Researcher: The target is the Rho-GAP domain of Rho GTPase-activating protein gacZ, from Dictyostelium discoideum: IPLEEAVKKSATLHPLIPDVIYKSIEYIREKGIQEEGIFRLSGSANAITLLKNEFDRGVNVDLYQQLDQHVVSGILKLYLRQIPETLFTQDFGEELEELRVGGNSSDAISKRIAGSIILLQRLPESNRCILHYLCNLLNAISFEPSTKMGTVNLAIVFAPTLGVSVEVMTCLISYYDEIFGIQTYNYNS

The starting minibinder is: SEEEKKAANQKKAQVIVENPDVFELYRISVRLEKEAKVQGNQGALKQAEEYRKQFKKKLDEKLAEQ

Folding the sequences together gives this model.
Amino acid sequence: IPLEEAVKKSATLHPLIPDVIYKSIEYIREKGIQEEGIFRLSGSANAITLLKNEFDRGVNVDLYQQLDQHVVSGILKLYLRQIPETLFTQDFGEELEELRVGGNSSDAISKRIAGSIILLQRLPESNRCILHYLCNLLNAISFEPSTKMGTVNLAIVFAPTLGVSVEVMTCLISYYDEIFGIQTYNYNS
Amino acid sequence: SEEEKKAANQKKAQVIVENPDVFELYRISVRLEKEAKVQGNQGALKQAEEYRKQFKKKLDEKLAEQ
């Protein structure tokens, strides 16, 4: 279902984030932050499907009963992939392509950071909030050596999940503090 | 209002893109703050705060021009 509808129906813990996303991120932050291969390895497809269906039916799912962190990361990825327009919506294809180009020069990276800030401000509030919350987790995971999931590895996973380039996804994760810190400043001023 | 906040944030973001020298003050403050926290360096944290104040001042000046 569309993200706006999902927020209205299931955002009981954070007003802008559907509970399946919120609960999955909090579970992974607490239980999966040191798990080798988190987001890269797959949990049981059957377990992922069953738990996602319970969320879709409005069941109050207790993820802390789940012992396999890869099932929870799988639910999060599946749900994000199934959002009809993706978190970046379909309106920004040309802007996202402009952010992708230029390689890894310092100039290209600086433009990508600044352009990402602009693009995020143009997104609906829930989309921006979910990206902020997700990238906070991904950035934290990238600093945990036990996961063996650096920024590029996480970007390779989440680029197709969110419908963006690896370059843009890497930028959002690597420069999380710069990109999302400015938005916190703007909201507080 | 939400629409006023969105417009104000978009205007701030546009000024940042158009003024990379102003944005660099912010980026320096973020990088210095992160490094200073890892090292426990209170002097560097204070310096990061000064860069953030300069950024806010210059951003406000650019917003006032437009």
């Amino acid at each position: 279902i569309p993200l706006e509808e999902a927020v209205k129906k299931s955002a009981t813990l954070h007003p802008l984030i559907p509970d399946v996303i919120y609960k999955s991120i909090e579970y992974i932050r607490e239980k999966g932050i040191q798990e080798e291969g988190i987001f890269r390895l797959s949990g049981s497809a059957n377990a992922i499907t069953l738990l996602k269906n319970e969320f879709d039916r409005g069941v109050n799912v207790d993820l802390y009963q789940q012992l396999d962190q890869h099932v929870v990361s799988g639910i999060l990825k599946l749900y994000l992939r199934q959002i009809p327009e993706t978190l970046f919506t379909q309106d920004f294809g040309e802007e996202l392509e402009e952010l992708r180009v230029g390689g890894n020069s310092s100039d290209a990276i600086s433009k990508r950071i600044a352009g990402s800030i602009i693009l995020l401000q143009r997104l609906p509030e829930s989309n921006r909030c979910i990206l902020h919350y997700l990238c906070n987790l991904l950035n934290a995971i990238s600093f945990e050596p036990s996961t063996k999931m650096g920024t590029v590895n996480l970007a390779i996973v989440f680029a197709p999940t969110l419908g963006v380039s690896v370059e843009v996804m890497t930028c959002l994760i690597s420069y999380y503090d710069e990109i999302f810190g400015i938005q916190t400043y703007n909201y507080n001023s | 209002s939400e629409e006023e906040k969105k417009a104000a944030n978009q205007k701030k973001a546009q000024v940042i893109v158009e003024n990379p020298d102003v944005f660099e003050l912010y980026r320096i403050s973020v990088r210095l703050e992160k490094e200073a926290k890892v090292q426990g360096n209170q002097g560097a944290l204070k310096q990061a705060e000064e860069y953030r104040k300069q950024f806010k001042k210059k951003l406000d000046e650019k917003l006032a021009e437009q």

Modeller: All structures and effects on binding here are presumably reasonable guesses from structure prediction, not measurements.

Researcher: The first mutation is A to P at position 13, in the binder's first helix, where alanine rests against target I118.

Modeller: This variant is predicted to bind worse, with no reliable placement on the target. Proline lacks a backbone amide hydrogen and probably disrupts the helix.

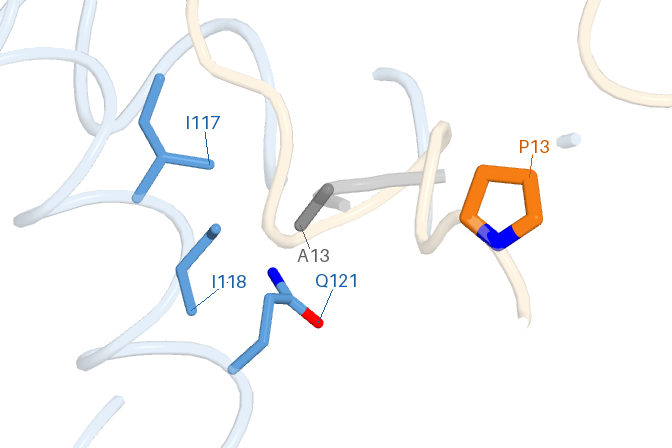
A to P at position 13, overlaid on the earlier pose near I117, I118 and Q121, with the old side chain gray, the new orange and target residues blue. Only one of the repeated predictions is pictured each time, with dashes for its possible hydrogen bonds; the text follows the consensus of the predictions, so the two can differ.

Researcher: What about K to R at position 6 with I to E at position 16? K6 grazes target Q121 and R122; I16 contacts target I182.

Modeller: Predicted binding is worse, and the pose is uncertain. A charge against nonpolar I182 is the likelier cause, though the mutations aren't separated.

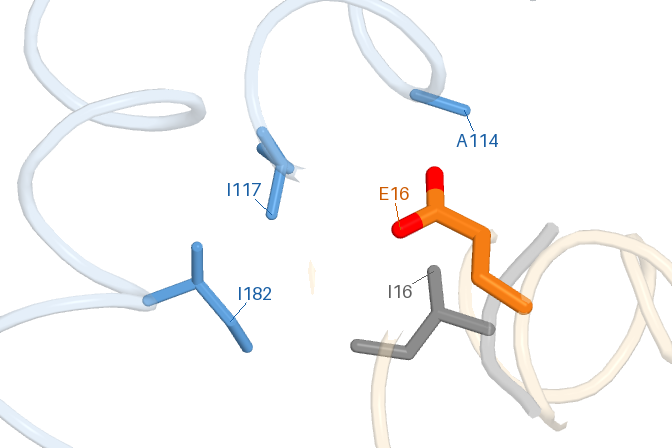
I to E at position 16, overlaid on the earlier pose near A114, I117 and I182.

Researcher: And K to T at position 12, which only brushes target N186?

Modeller: It is predicted to bind about the same. T12 hydrogen-bonds to N186, but binder R27 loses its salt bridge to target E178, perhaps offsetting that.

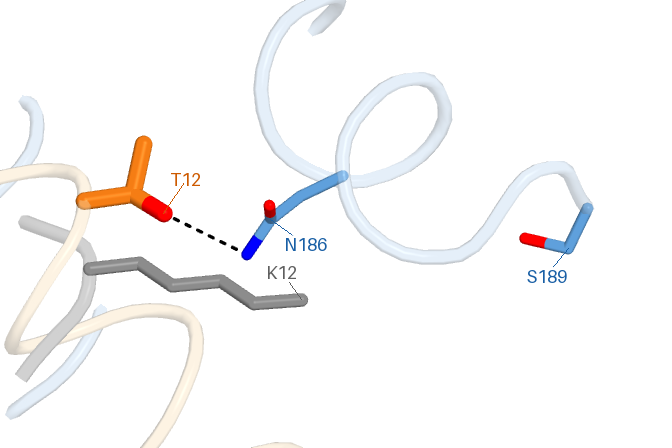
K to T at position 12, beside N186 and S189.

Researcher: Take V to T at position 17, which sits against target A114 and I118.

Modeller: Predicted binding is essentially unchanged. Threonine keeps only the I118 contact; its valine-like shape may make the hydroxyl tolerable.

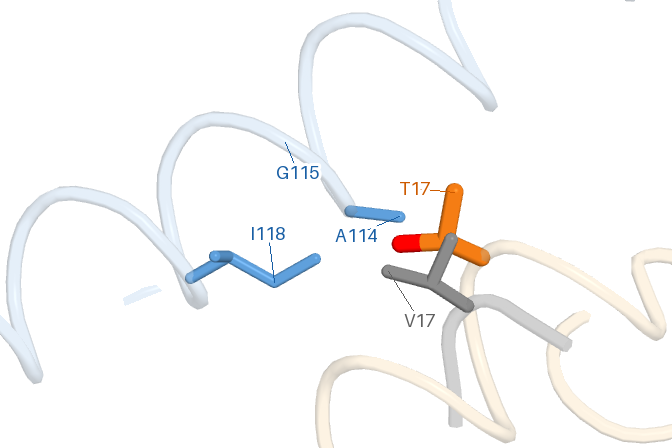
V to T at position 17, with A114, G115 and I118.

Researcher: In the second helix, K34 forms a salt bridge with target D177. What of K to R at position 34?

Modeller: The prediction is level. Arginine keeps the charge and the bridge, and the starting design remains the incumbent.

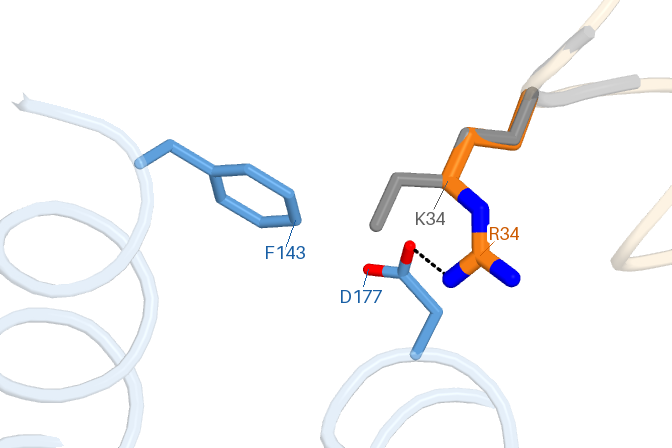
K to R at position 34, near F143 and D177.

Researcher: Consider F to A at position 23 with K to Y at position 34. F23 covers target I113, A114 and I117, while K34 pairs with D177.

Modeller: The pair is predicted to bind worse, without a dependable pose. Losing either the hydrophobic ring or the charge could be responsible.

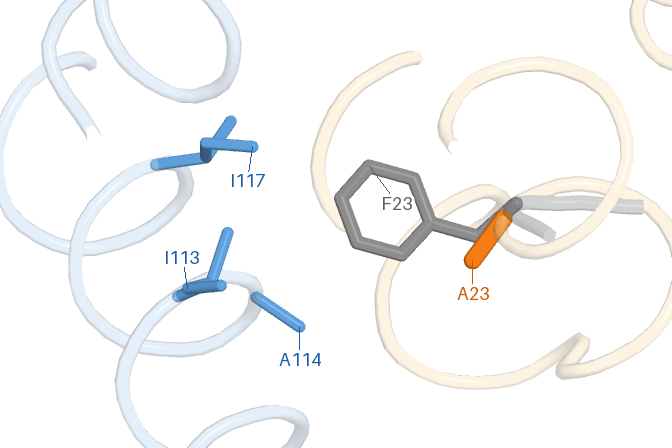
F to A at position 23, overlaid on the earlier pose by I113, A114 and I117.

Researcher: How about K to A at position 12, shortening the lysine that skims target N186?

Modeller: It should bind much as before. A12 grazes target Y185, and binder R27 again lets go of E178. The lysine apparently contributes little.

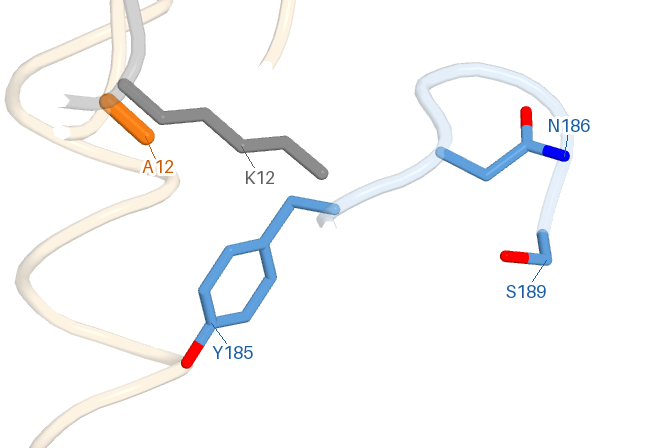
K to A at position 12, with Y185, N186 and S189.

Researcher: Now K to R at position 12 with A to L at position 13, residues near target N186 and against I118, respectively.

Modeller: This is predicted to bind far better and becomes the incumbent. R12 lies against target Y187, and L13 against Q121 and I182. Arginine's flat, charged end suits aromatic rings and leucine adds nonpolar surface, so either could help.

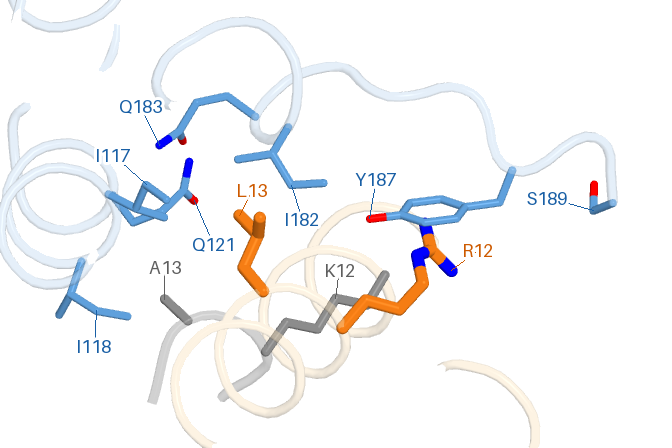
K to R at position 12 and A to L at position 13, among I117, I118, Q121, I182 and Y187.

Researcher: From there, take Q to L at position 10 and L to H at position 13. Q10 grazes target Q121; L13 contacts Q121 and I182.

Modeller: It is predicted to bind worse. L10 makes only glancing contact, while H13 meets target I117 and I118, where a polar ring may fit poorly.

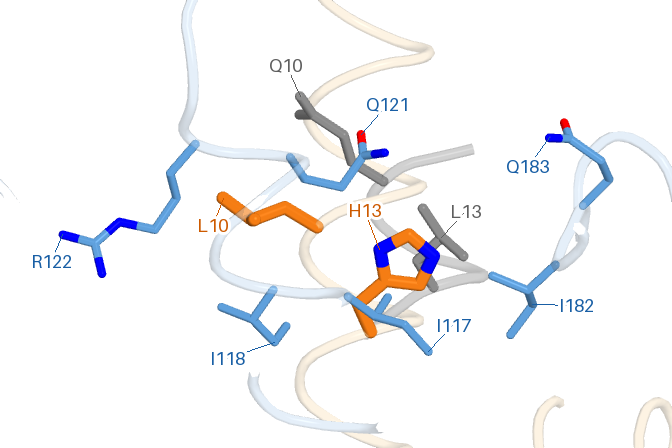
Q to L at position 10 and L to H at position 13, near I117, I118, Q121 and I182.

Researcher: What about R to K at position 12 with F to K at position 23? R12 rests on target Y187, and F23 on I113 and I117.

Modeller: Predicted binding is far worse, and no convincing pose emerges. Lysine presumably suits the isoleucine patch badly, though losing R12 may also matter.

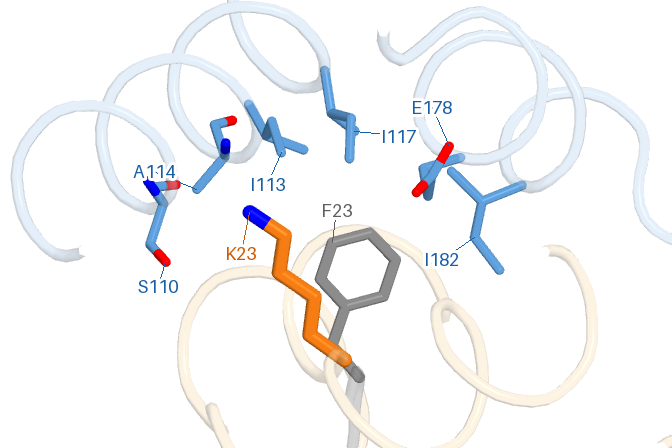
F to K at position 23, overlaid on the earlier pose near I113, A114 and I117.

Researcher: Then Q to R at position 10 with K to R at position 34. Q10 brushes target Q121; K34 touches F143 and bridges to D177.

Modeller: The pair is predicted to bind better, making it the incumbent. R10 still only brushes Q121, and R34 keeps F143 without the bridge, so the contacts don't explain the gain.

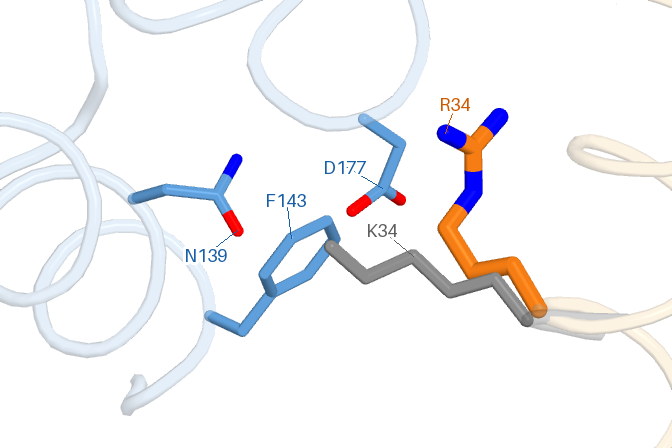
K to R at position 34, with N139, F143 and D177.

Researcher: And F to Y at position 23, the ring against target I113 and I117?

Modeller: It is predicted to bind worse, although Y23 keeps both contacts and hydrogen-bonds to target E178's backbone. Burying the hydroxyl may cost more than that bond returns.

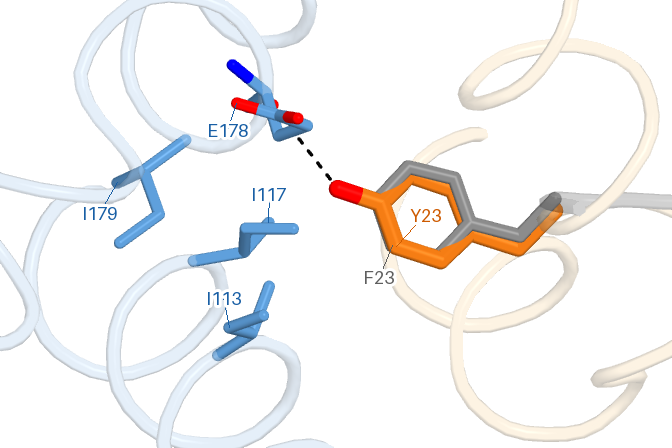
F to Y at position 23, among I113, I117, E178 and I179.

Researcher: Next is S to T at position 29, a second-helix residue without lasting target contact.

Modeller: This variant is predicted to bind better and takes over as incumbent. T29 only grazes target Y185, but binder F23 regains A114 and binder Y26 regains its backbone hydrogen bond to E178. The added methyl may help seat the helix.

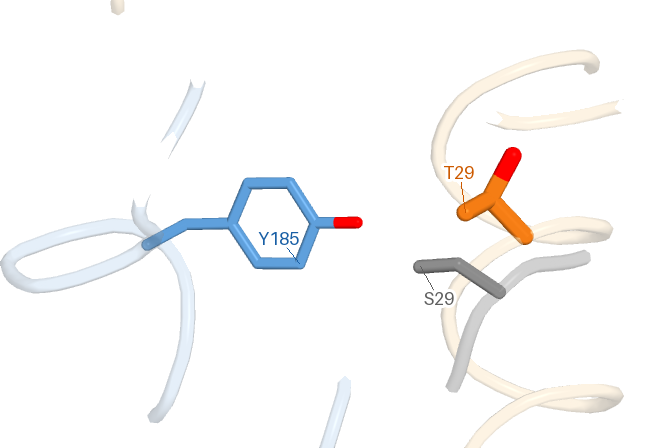
S to T at position 29, beside Y185.

Researcher: Consider L to F at position 13 with R to Y at position 52. L13 contacts target I117, Q121 and I182; R52, in the third helix, hydrogen-bonds to target S189.

Modeller: Predicted binding is worse. F13 keeps the same partners, while Y52 trades the hydrogen bond for contact with target Y185. Crowding at 13 or the lost bond could explain it.

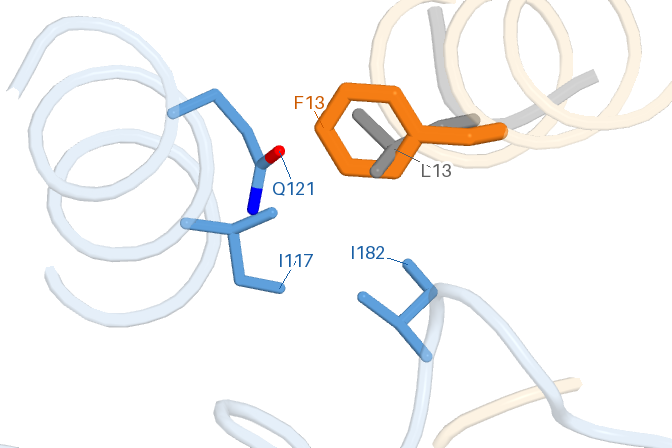
L to F at position 13, with I117, Q121 and I182.

Researcher: What of F to M at position 55, which lies against target Y185 and Y187?

Modeller: It is predicted to bind about equally well, so the incumbent stays. Methionine reaches both tyrosines, suggesting that nonpolar bulk suffices.

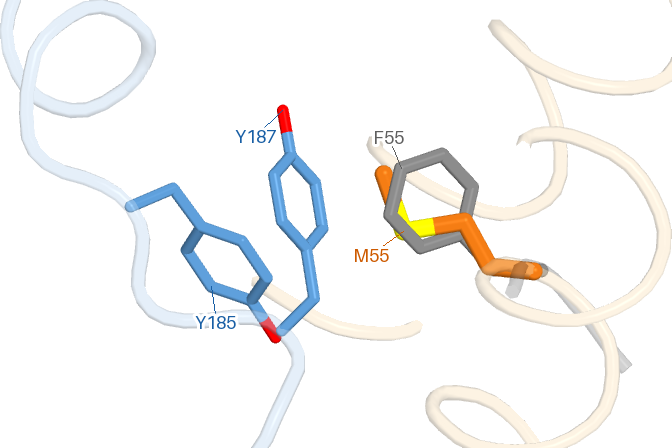
F to M at position 55, against Y185 and Y187.

Researcher: Take Y to T at position 26 with V to N at position 30. Y26 hydrogen-bonds to the target backbone at E178 and I182 and touches Y185; V30 contacts D177, E178 and Y185.

Modeller: The variant is predicted to bind far worse, with no trustworthy pose. Threonine probably cannot span those hydrogen bonds, and asparagine makes a nonpolar contact polar; their separate effects are unknown.

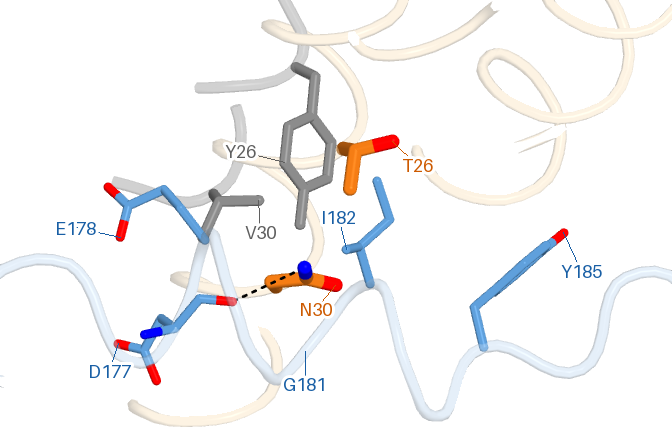
Y to T at position 26 and V to N at position 30, near D177, E178, I182 and Y185.

Researcher: How about L to A at position 13, currently against target I117, Q121 and I182?

Modeller: It is predicted to bind better and is the new incumbent. A13 retains only I182, but binder K6 bridges to target E125, N9 reaches Q183 and V17 recovers A114, while R27 releases E178. A smaller residue may let the helix settle. This also suggests R12 drove the earlier paired gain.

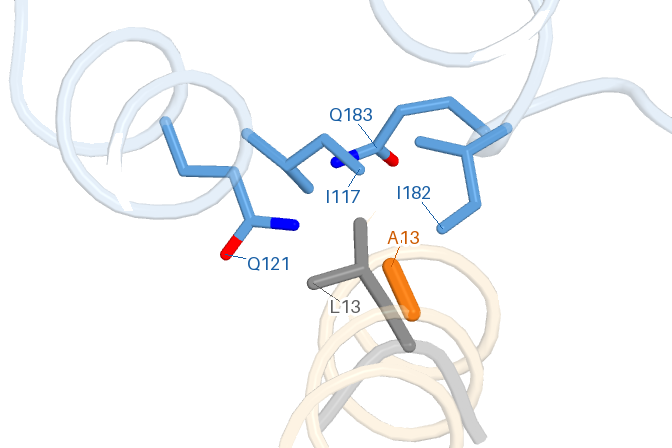
L to A at position 13, with I117, Q121, I182 and Q183.

Researcher: And L to I at position 59 with L to A at position 63? In the third helix, L59 rests on target Y187 and L63 grazes it.

Modeller: Predicted binding is far worse. I59 still touches Y187 and A63 loses contact, which hardly explains so large a drop. The binder's own helix packing may suffer.

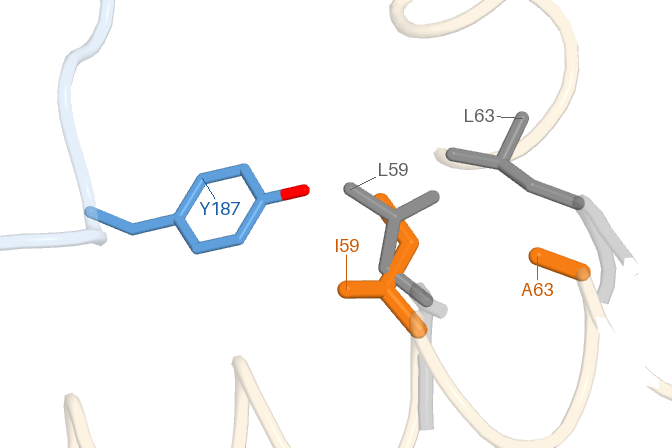
L to I at position 59 and L to A at position 63, near Y187.

Researcher: Which design comes out best, and what does this target want?

Modeller: The incumbent, carrying R10, R12, T29 and R34, is predicted to bind far better than the start: SEEEKKAANRKRAQVIVENPDVFELYRITVRLEREAKVQGNQGALKQAEEYRKQFKKKLDEKLAEQ

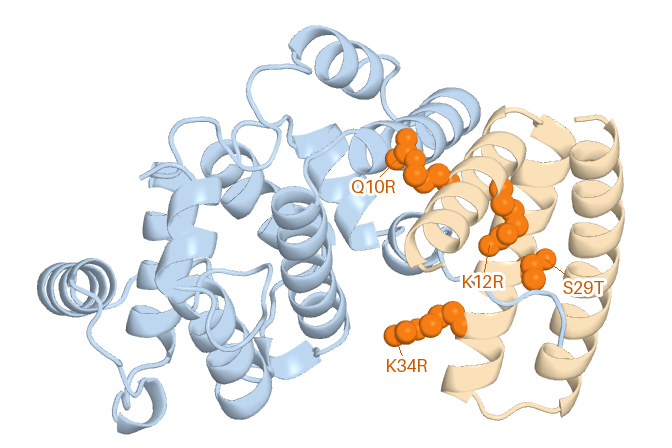
The final complex, with the target pale blue, the binder pale orange and side chains differing from the start as orange spheres.

The predictions favor nonpolar binder residues over target I113, A114, I117, I118 and I182: phenylalanine at 23, isoleucine at 16, valine or similarly shaped threonine at 17, and small alanine at 13. They favor Y26 bonding to the target backbone with V30 alongside, and positive residues at 6, 31 and 34 facing target E125, E178 and D177. Around target Y185 and Y187, they favor R12, T29, nonpolar bulk at 55 and leucines at 59 and 63, though several preferences rest on paired mutations.

They disfavor proline or large rings at 13, charges on the hydrophobic patch, a hydroxyl at 23, and shrinking Y26.